# Mutating a minibinder against an Rrf2 family regulator

The target is an Rrf2 family transcriptional regulator from Ignavibacteria.

Target sequence: MFRVLRMRRNSFISREQDYALRMTAFLAGLPKGEFISVPKLAEKLFISQKFASRIIHKLKKTNITDSIQGKYGGVFLKADPKKLSMYDVLNTIGFKVKFNDCLKENFVCELMFGCKFHSFWINEEKLLIDKLKSQKFSDYILQEQNN

Starting binder: MTVEEMIAIVREMAEANKGRPNLDPWLFVGDLASQLDPAGRSRLFLAFFKAKHEARRANPGDDDDDDDDDDDDDDDQ

The predicted pose of the binder on its target:
Amino acid sequence: MFRVLRMRRNSFISREQDYALRMTAFLAGLPKGEFISVPKLAEKLFISQKFASRIIHKLKKTNITDSIQGKYGGVFLKADPKKLSMYDVLNTIGFKVKFNDCLKENFVCELMFGCKFHSFWINEEKLLIDKLKSQKFSDYILQEQNN
Amino acid sequence: MTVEEMIAIVREMAEANKGRPNLDPWLFVGDLASQLDPAGRSRLFLAFFKAKHEARRANPGDDDDDDDDDDDDDDDQ
């Protein structure tokens, strides 16, 4: 049992960003030409319908998803899941990686030690971003269980 | 490791580990899921999402969906 891991909540990405990843992964798993209503999508992913509707609206604005209107309409993935990355979805939902923004304009931000710490954190930010860009939704497809 | 054993692990993570960064579950579970076929991957992720949801509801002091107030209504044409 991992008691020490319950000391506090610490979320690197927002709940909205996490939900956007779930929704995109599920839409990537829909058979070609199929779509799903937003309420049903939310139910399958354990997301509130209000939250799911707002996220779908944002994803539609960046052409990651699209919709079919009407009473029996729904949403589907417009982007190619082999090219669509975790970064693309997170960025659409306002993801910003800032381990530090130390340097305003003064070069004295950090004497010689500050330069080394700044370089370390810049490199770690780049590694994370590069990893997120390398993660394609074709590898994260969520499929409905066959019972 | 079987998918059932992995599911048990991620359920324990969800119960004990609400404070971990959200991104870690995607990448961590993704590493486990790489050993599974697509159906097994889906079972693992969905089991984790469900366990996380249930753990949140079991601790009502956490505000589980209040983060959705970002006022995107004005952008709806």

All structures and outcomes here are computed rather than measured, so real binding may differ.

## Mutant 1: H53M

Binder H53, in helix 3, rests against target F46. With H53M, how would the binder fare relative to the starting design?

Prediction: Likely far worse, so the starting design remains the current lead. The mutant cannot be placed reliably on the target, leaving no contacts to explain the loss.

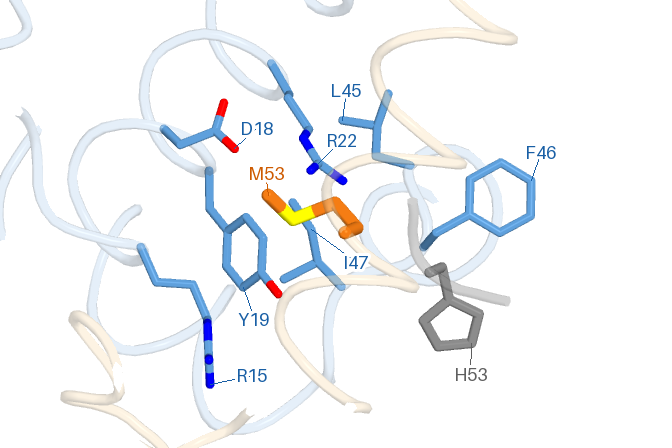
H53M overlaid on the earlier pose, with the old side chain gray, the new one orange and target residues, including R22 and F46, blue. Dashes in these pictures mark polar contacts in a single prediction; the text counts only contacts that most of the models share.

## Mutant 2: N17D

Binder N17, in helix 1, has no consistent target partner. Would N17D compromise the binder's hold?

Prediction: Unlikely; the hold is expected to tighten, and N17D is carried forward. In a shifted pose, binder D17 and R20 meet target F12, and binder P21 forms a backbone hydrogen bond with target I13. These gains may outweigh the lost salt bridge from binder D72 to target K58.

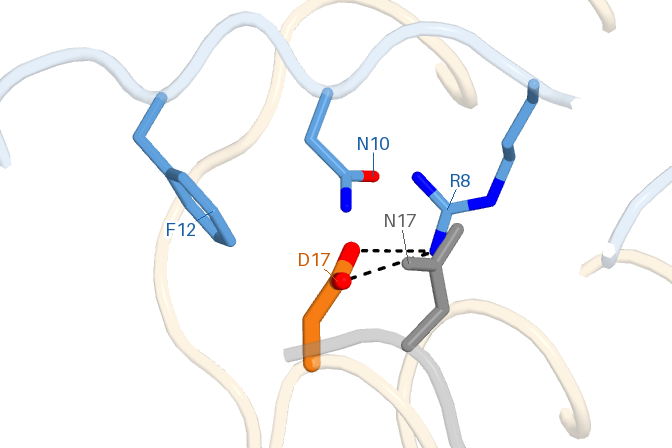
N17D near target R8, N10 and F12, with the old binder overlaid on the new pose.

## Mutant 3: K52Q

Binder K52, in helix 3, forms a salt bridge with target D18 but lies near the target's positive R22. Does K52Q enhance affinity over the current lead?

Prediction: No, predicted affinity is comparable, and K52 stays. The glutamine hydrogen-bonds to target R22, perhaps offsetting the lost salt bridge while removing a repulsion.

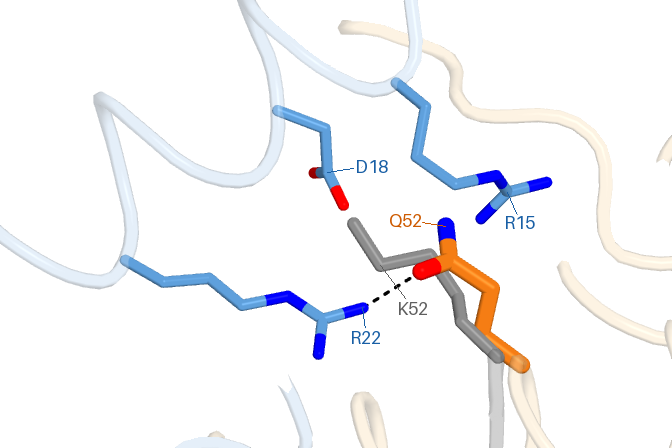
K52Q beside target R15, D18 and R22.

## Mutant 4: R56D

Binder R56, in helix 3, lies against target R15 despite their like charges. How would R56D fare against the current lead?

Prediction: Likely on par, so R56 stays. The aspartate forms salt bridges with target R15 and R22. However, the pose moves, parting binder D17 from target F12 and binder W26 from target Y140, which may cancel the benefit.

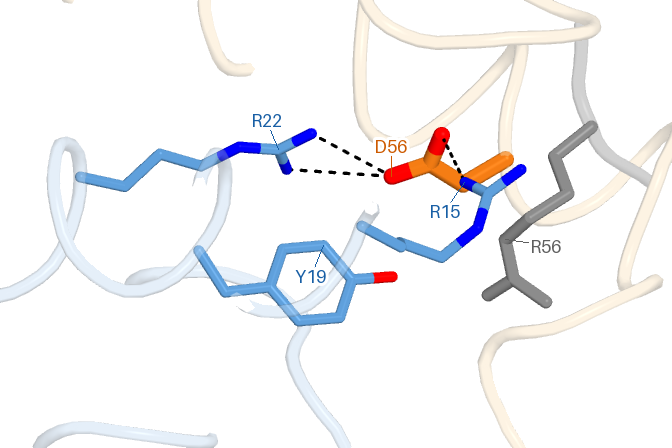
R56D beside target R15, Y19 and R22.

## Mutant 5: A16V

Binder A16, in helix 1, makes no lasting target contact. Would A16V loosen the hold?

Prediction: Unlikely; the modelled hold stays about the same, and A16 remains. Valine only grazes target R6, probably burying too little surface to matter.

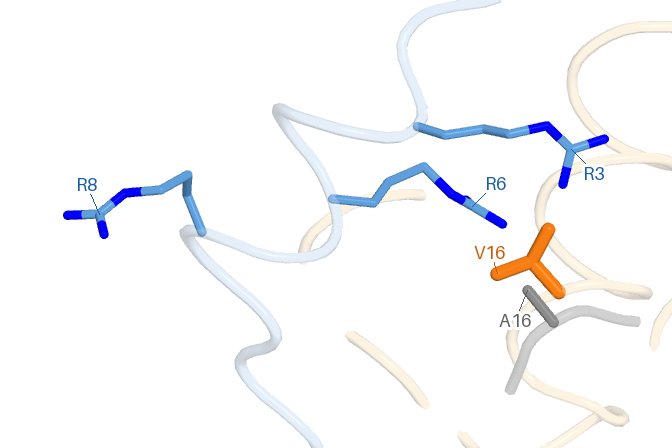
A16V near target R3, R6 and R8.

## Mutant 6: D24L

Binder D24, in helix 2, brushes target R8 and S11. Does D24L enhance affinity over the current lead?

Prediction: Yes, predicted affinity is enhanced, and D24L is kept. Leucine settles against target S11, which also gains a hydrogen bond from binder N22. Binder L27 reaches target Q135, while binder D31 loses its salt bridge to target K131. A closer fit along the target loop may explain the gain.

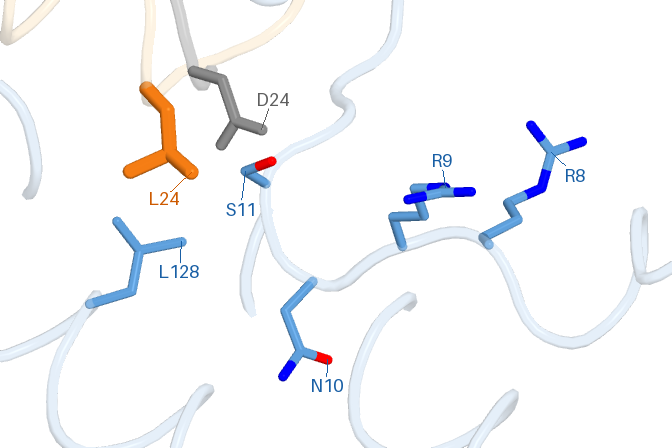
D24L near target R8, S11 and L128.

## Mutant 7: F45K

Binder F45, in helix 3, nestles against target Y140 and L142. Were the binder to carry F45K, how would it fare?

Prediction: Likely far worse than the current lead, so F45 stays. Lysine still touches both residues and hydrogen-bonds to the backbone of target Y140. A flexible, charged chain is presumably a poor substitute for an aromatic ring on this hydrophobic patch.

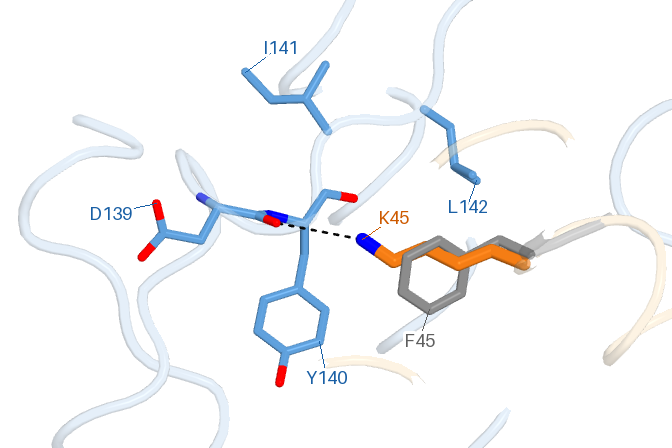
F45K beside target Y140 and L142.

## Mutant 8: S42T

Binder S42, in helix 3, hydrogen-bonds to the backbone of target Q143. Would S42T compromise the hold?

Prediction: Unlikely; a tighter hold is predicted, and S42T joins the current lead. Threonine keeps the bond and also presses against target Q143, while binder R41 gains a hydrogen bond to the backbone of target I141. The added methyl group may help seat this target loop.

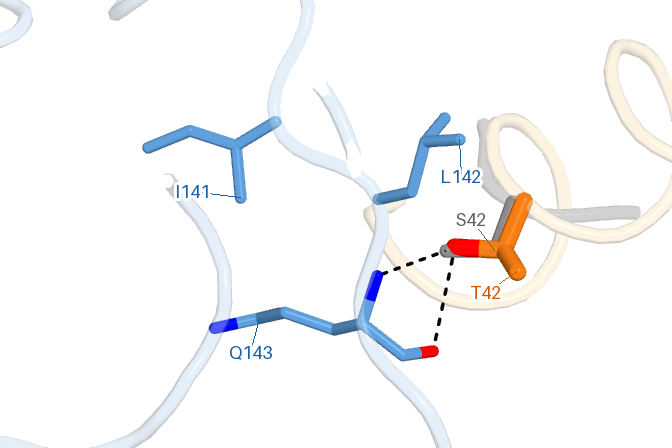
S42T beside target I141, L142 and Q143.

## Mutant 9: K52Q

In the current lead, which now includes D24L+S42T, binder K52 still pairs with target D18 near target R22. Does K52Q enhance affinity here?

Prediction: No, predicted affinity is diminished, and K52 stays. Glutamine again hydrogen-bonds to target R22, but now binder D17 and R20 lose target F12, and binder D17 loses its salt bridge to target R8. The same local trade apparently has different consequences in a different background.

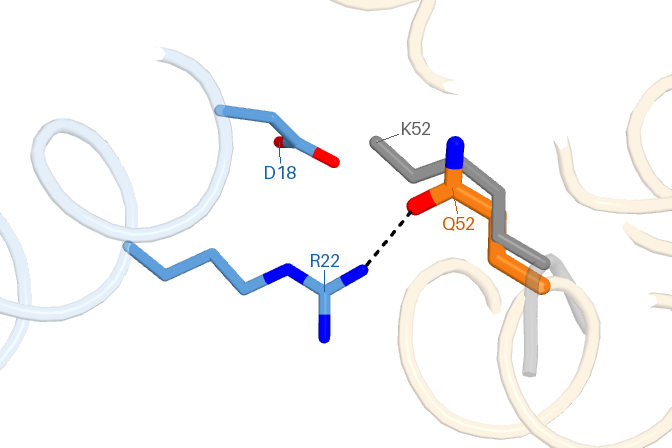
K52Q beside target D18 and R22.

## Mutant 10: P21N

Binder loop residue P21 touches target I13, R15 and D18, sharing a backbone hydrogen bond with the first. How would P21N fare against the current lead?

Prediction: Likely worse, so P21 stays. Asparagine keeps the backbone bond but loses target R15, and binder D17 parts from target R8 and F12. Proline's rigidity may keep this loop in shape.

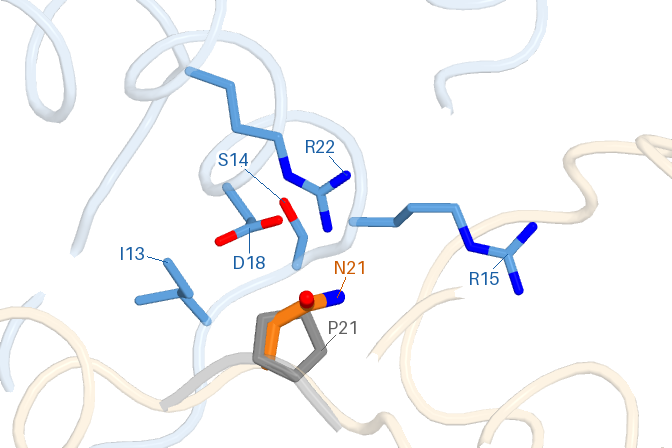
P21N beside target I13, R15 and D18.

## Mutant 11: D76A

Binder D76, near the end of the acidic tail, has no regular target contact. Would D76A weaken the hold?

Prediction: Unlikely; the computed hold is much the same, and D76 remains. Alanine finds no partner either, suggesting that this position lies outside the interface.

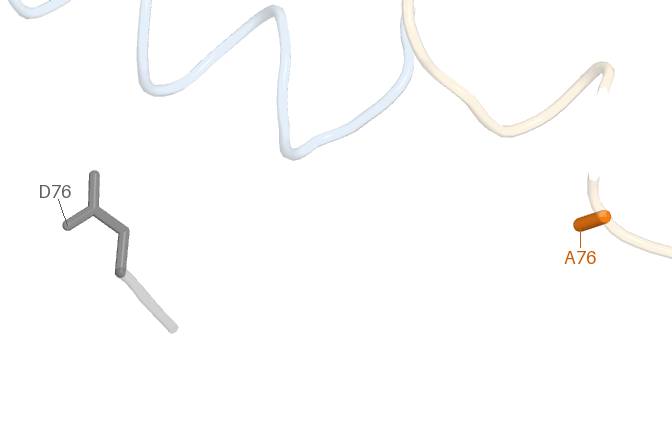
D76A with the old binder overlaid on the new pose and no target residue near enough to draw.

## Mutant 12: D69A

Binder D69, also in the tail, skims target R15, Y19, F46 and S48. Does D69A enhance affinity over the current lead?

Prediction: No, expected affinity is comparable, and D69 stays. Alanine meets target F51 as binder D67 leaves it, so one contact may simply replace another.

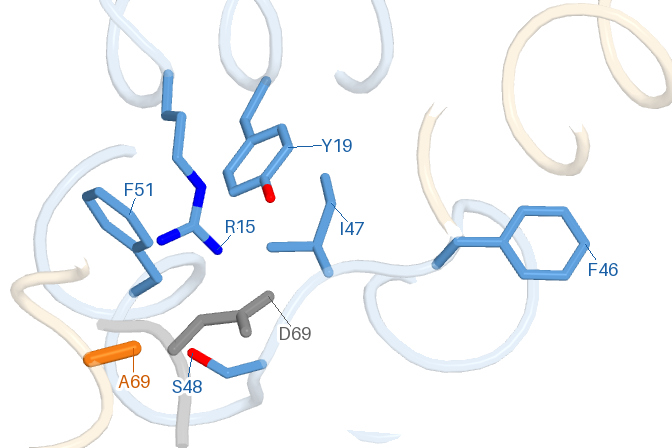
D69A near target R15, Y19, F46, S48 and F51.

## Mutant 13: L27F

Binder L27, in helix 2, sits against target M86, K131 and Q135. With L27F, how would the binder fare?

Prediction: Likely on par with the current lead, so L27 stays. The ring keeps those partners and adds target L128 and L132. There seems to be room for it, but leucine may already supply the useful packing.

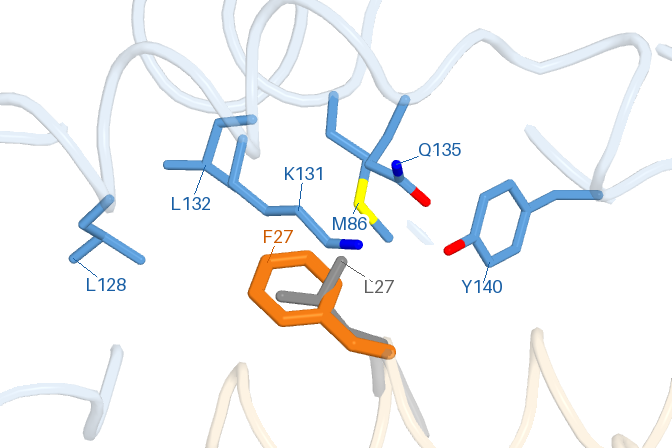
L27F among target M86, L128, K131, L132 and Q135.

## Mutant 14: D69L

Binder tail residue D69 has only glancing contact with target R15, Y19, F46 and S48. Would D69L compromise the hold?

Prediction: Unlikely; the predicted hold is about the same, and D69 remains. Leucine finds no stable partner. Together with D69A, this suggests that the side chain here matters little.

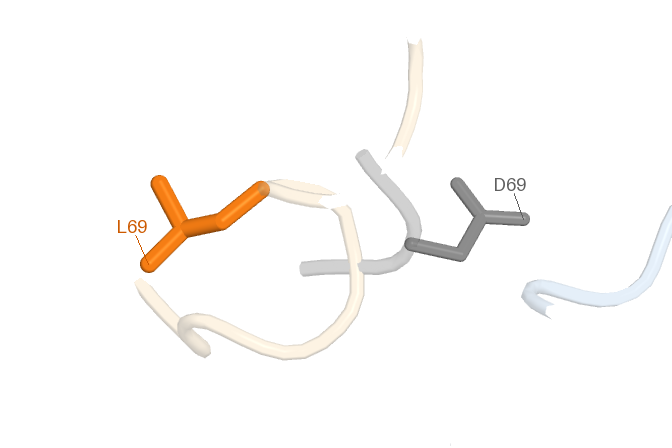
D69L with the old binder overlaid on the new pose and no target residue within drawing range.

## Mutant 15: L23M

Binder L23, in helix 2, contacts target I13, L90, F95 and L132 and shares a backbone hydrogen bond with target S11. Does L23M enhance affinity over the current lead?

Prediction: No, modelled affinity is comparable, and L23 stays. Methionine keeps the bond and exchanges target L90 and F95 for target L21 and M86. This hydrophobic pocket seems to accept either shape.

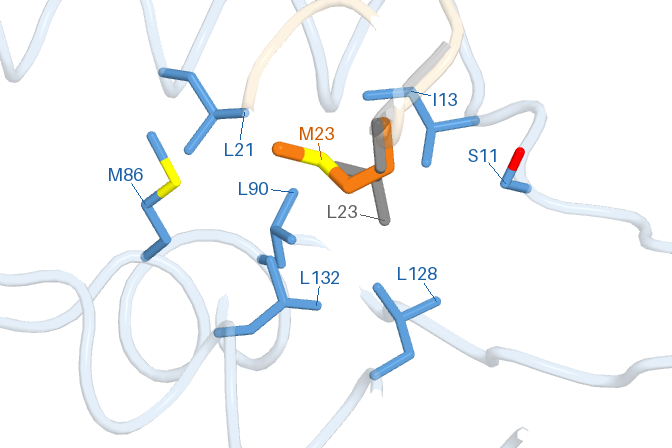
L23M among target I13, L21, M86, L90 and L132.

## Mutant 16: F49E

Binder F49, in helix 3, lies against target R22, L45 and F46. How would F49E fare against the current lead?

Prediction: Likely far worse, so F49 stays. In a shifted pose, glutamate forms a salt bridge with target R22 but loses target L45 and F46 and approaches the target's negative D18. The new charge pair probably cannot repay the lost hydrophobic packing.

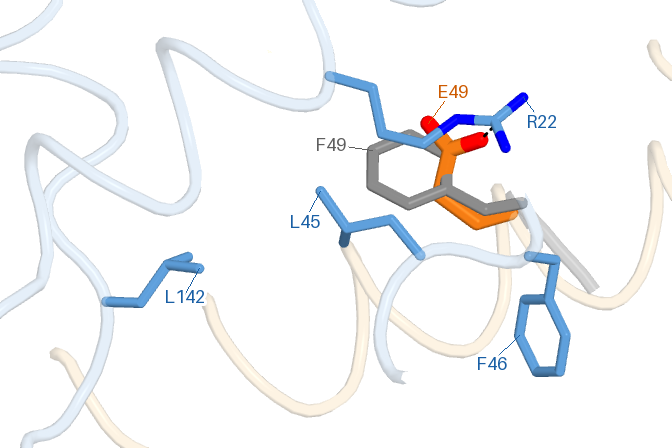
F49E beside target R22, L45, F46 and L142.

## Mutant 17: N22L

Binder loop residue N22 touches target S11 and F12, hydrogen-bonding to the serine. Would N22L loosen the hold?

Prediction: Unlikely; a similar hold is expected, and N22 remains. Leucine still touches target S11 but gives up the hydrogen bond and target F12. The contacts do not clearly explain why this is tolerated.

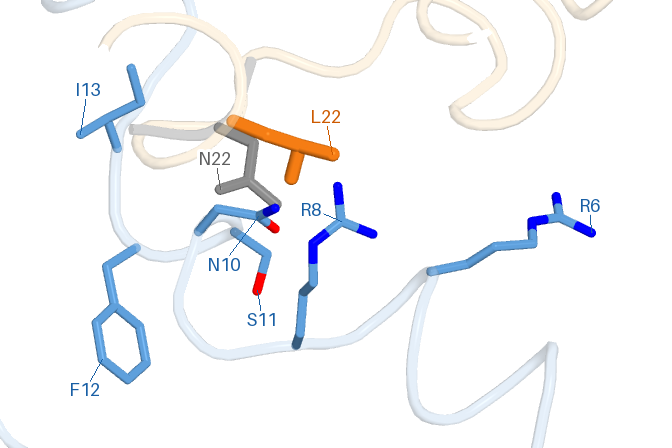
N22L near target R8, S11 and F12.

## Mutant 18: F49S

The ring of binder F49, in helix 3, spans target R22, L45 and F46. Does F49S enhance affinity over the current lead?

Prediction: No, predicted affinity is greatly diminished, and F49 stays. Serine reaches only target R22. As with F49E, the pose moves, binder F45 loses target Y140, and binder R41 loses its bond to target I141. Since serine is uncharged, the missing ring is the likely common cause.

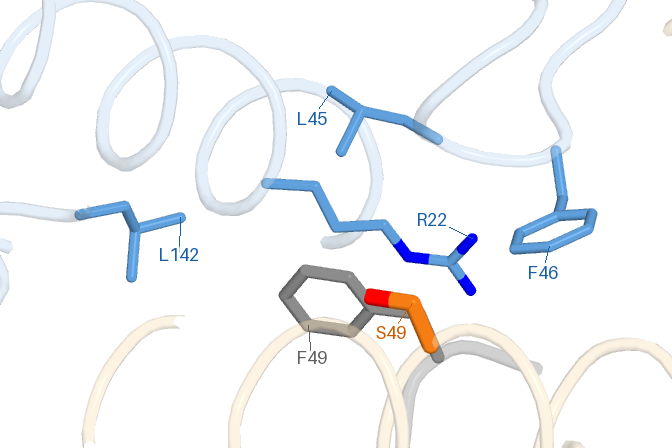
F49S beside target R22, L45, F46 and L142.

## The final design: N17D+D24L+S42T

The best design overall is predicted to be far better than the starting binder, with a confidently modelled interface.

Final binder: MTVEEMIAIVREMAEADKGRPNLLPWLFVGDLASQLDPAGRTRLFLAFFKAKHEARRANPGDDDDDDDDDDDDDDDQ

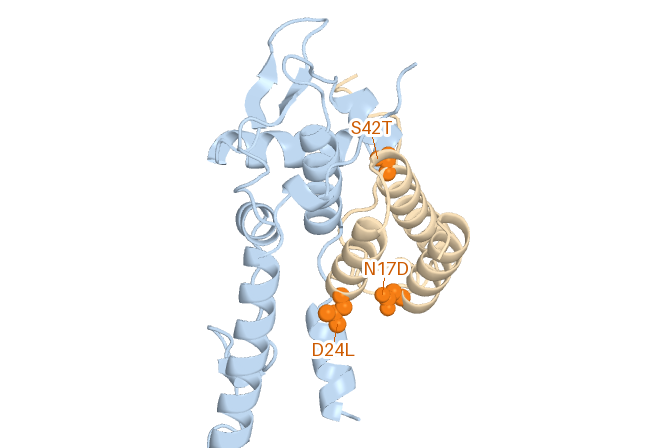
The final complex, with the target pale blue, the binder pale orange and the N17D+D24L+S42T side chains as orange spheres.

## What this target wants from a binder

The predictions favor a hydrophobic center, with aromatic binder F45 against target Y140 and L142, and binder F49 against target R22, L45 and F46. Binder W26 also sits centrally, though it is untested. Binder L23 accepts methionine and L27 accepts phenylalanine, without gain.

Along the target loop from R8 to I13, the predictions favor a binder with acidic D17, rigid P21 and nonpolar L24. At target Q143, they favor binder T42, which combines hydrogen bonding with packing. Binder H53 and K52 are best retained, while tail positions 69 and 76 appear tolerant.

The changes to avoid, by these predictions, are H53M, P21N, K52Q in the final background, and trading the rings of binder F45 or F49 for charged or small polar side chains, even when a new hydrogen bond or salt bridge results.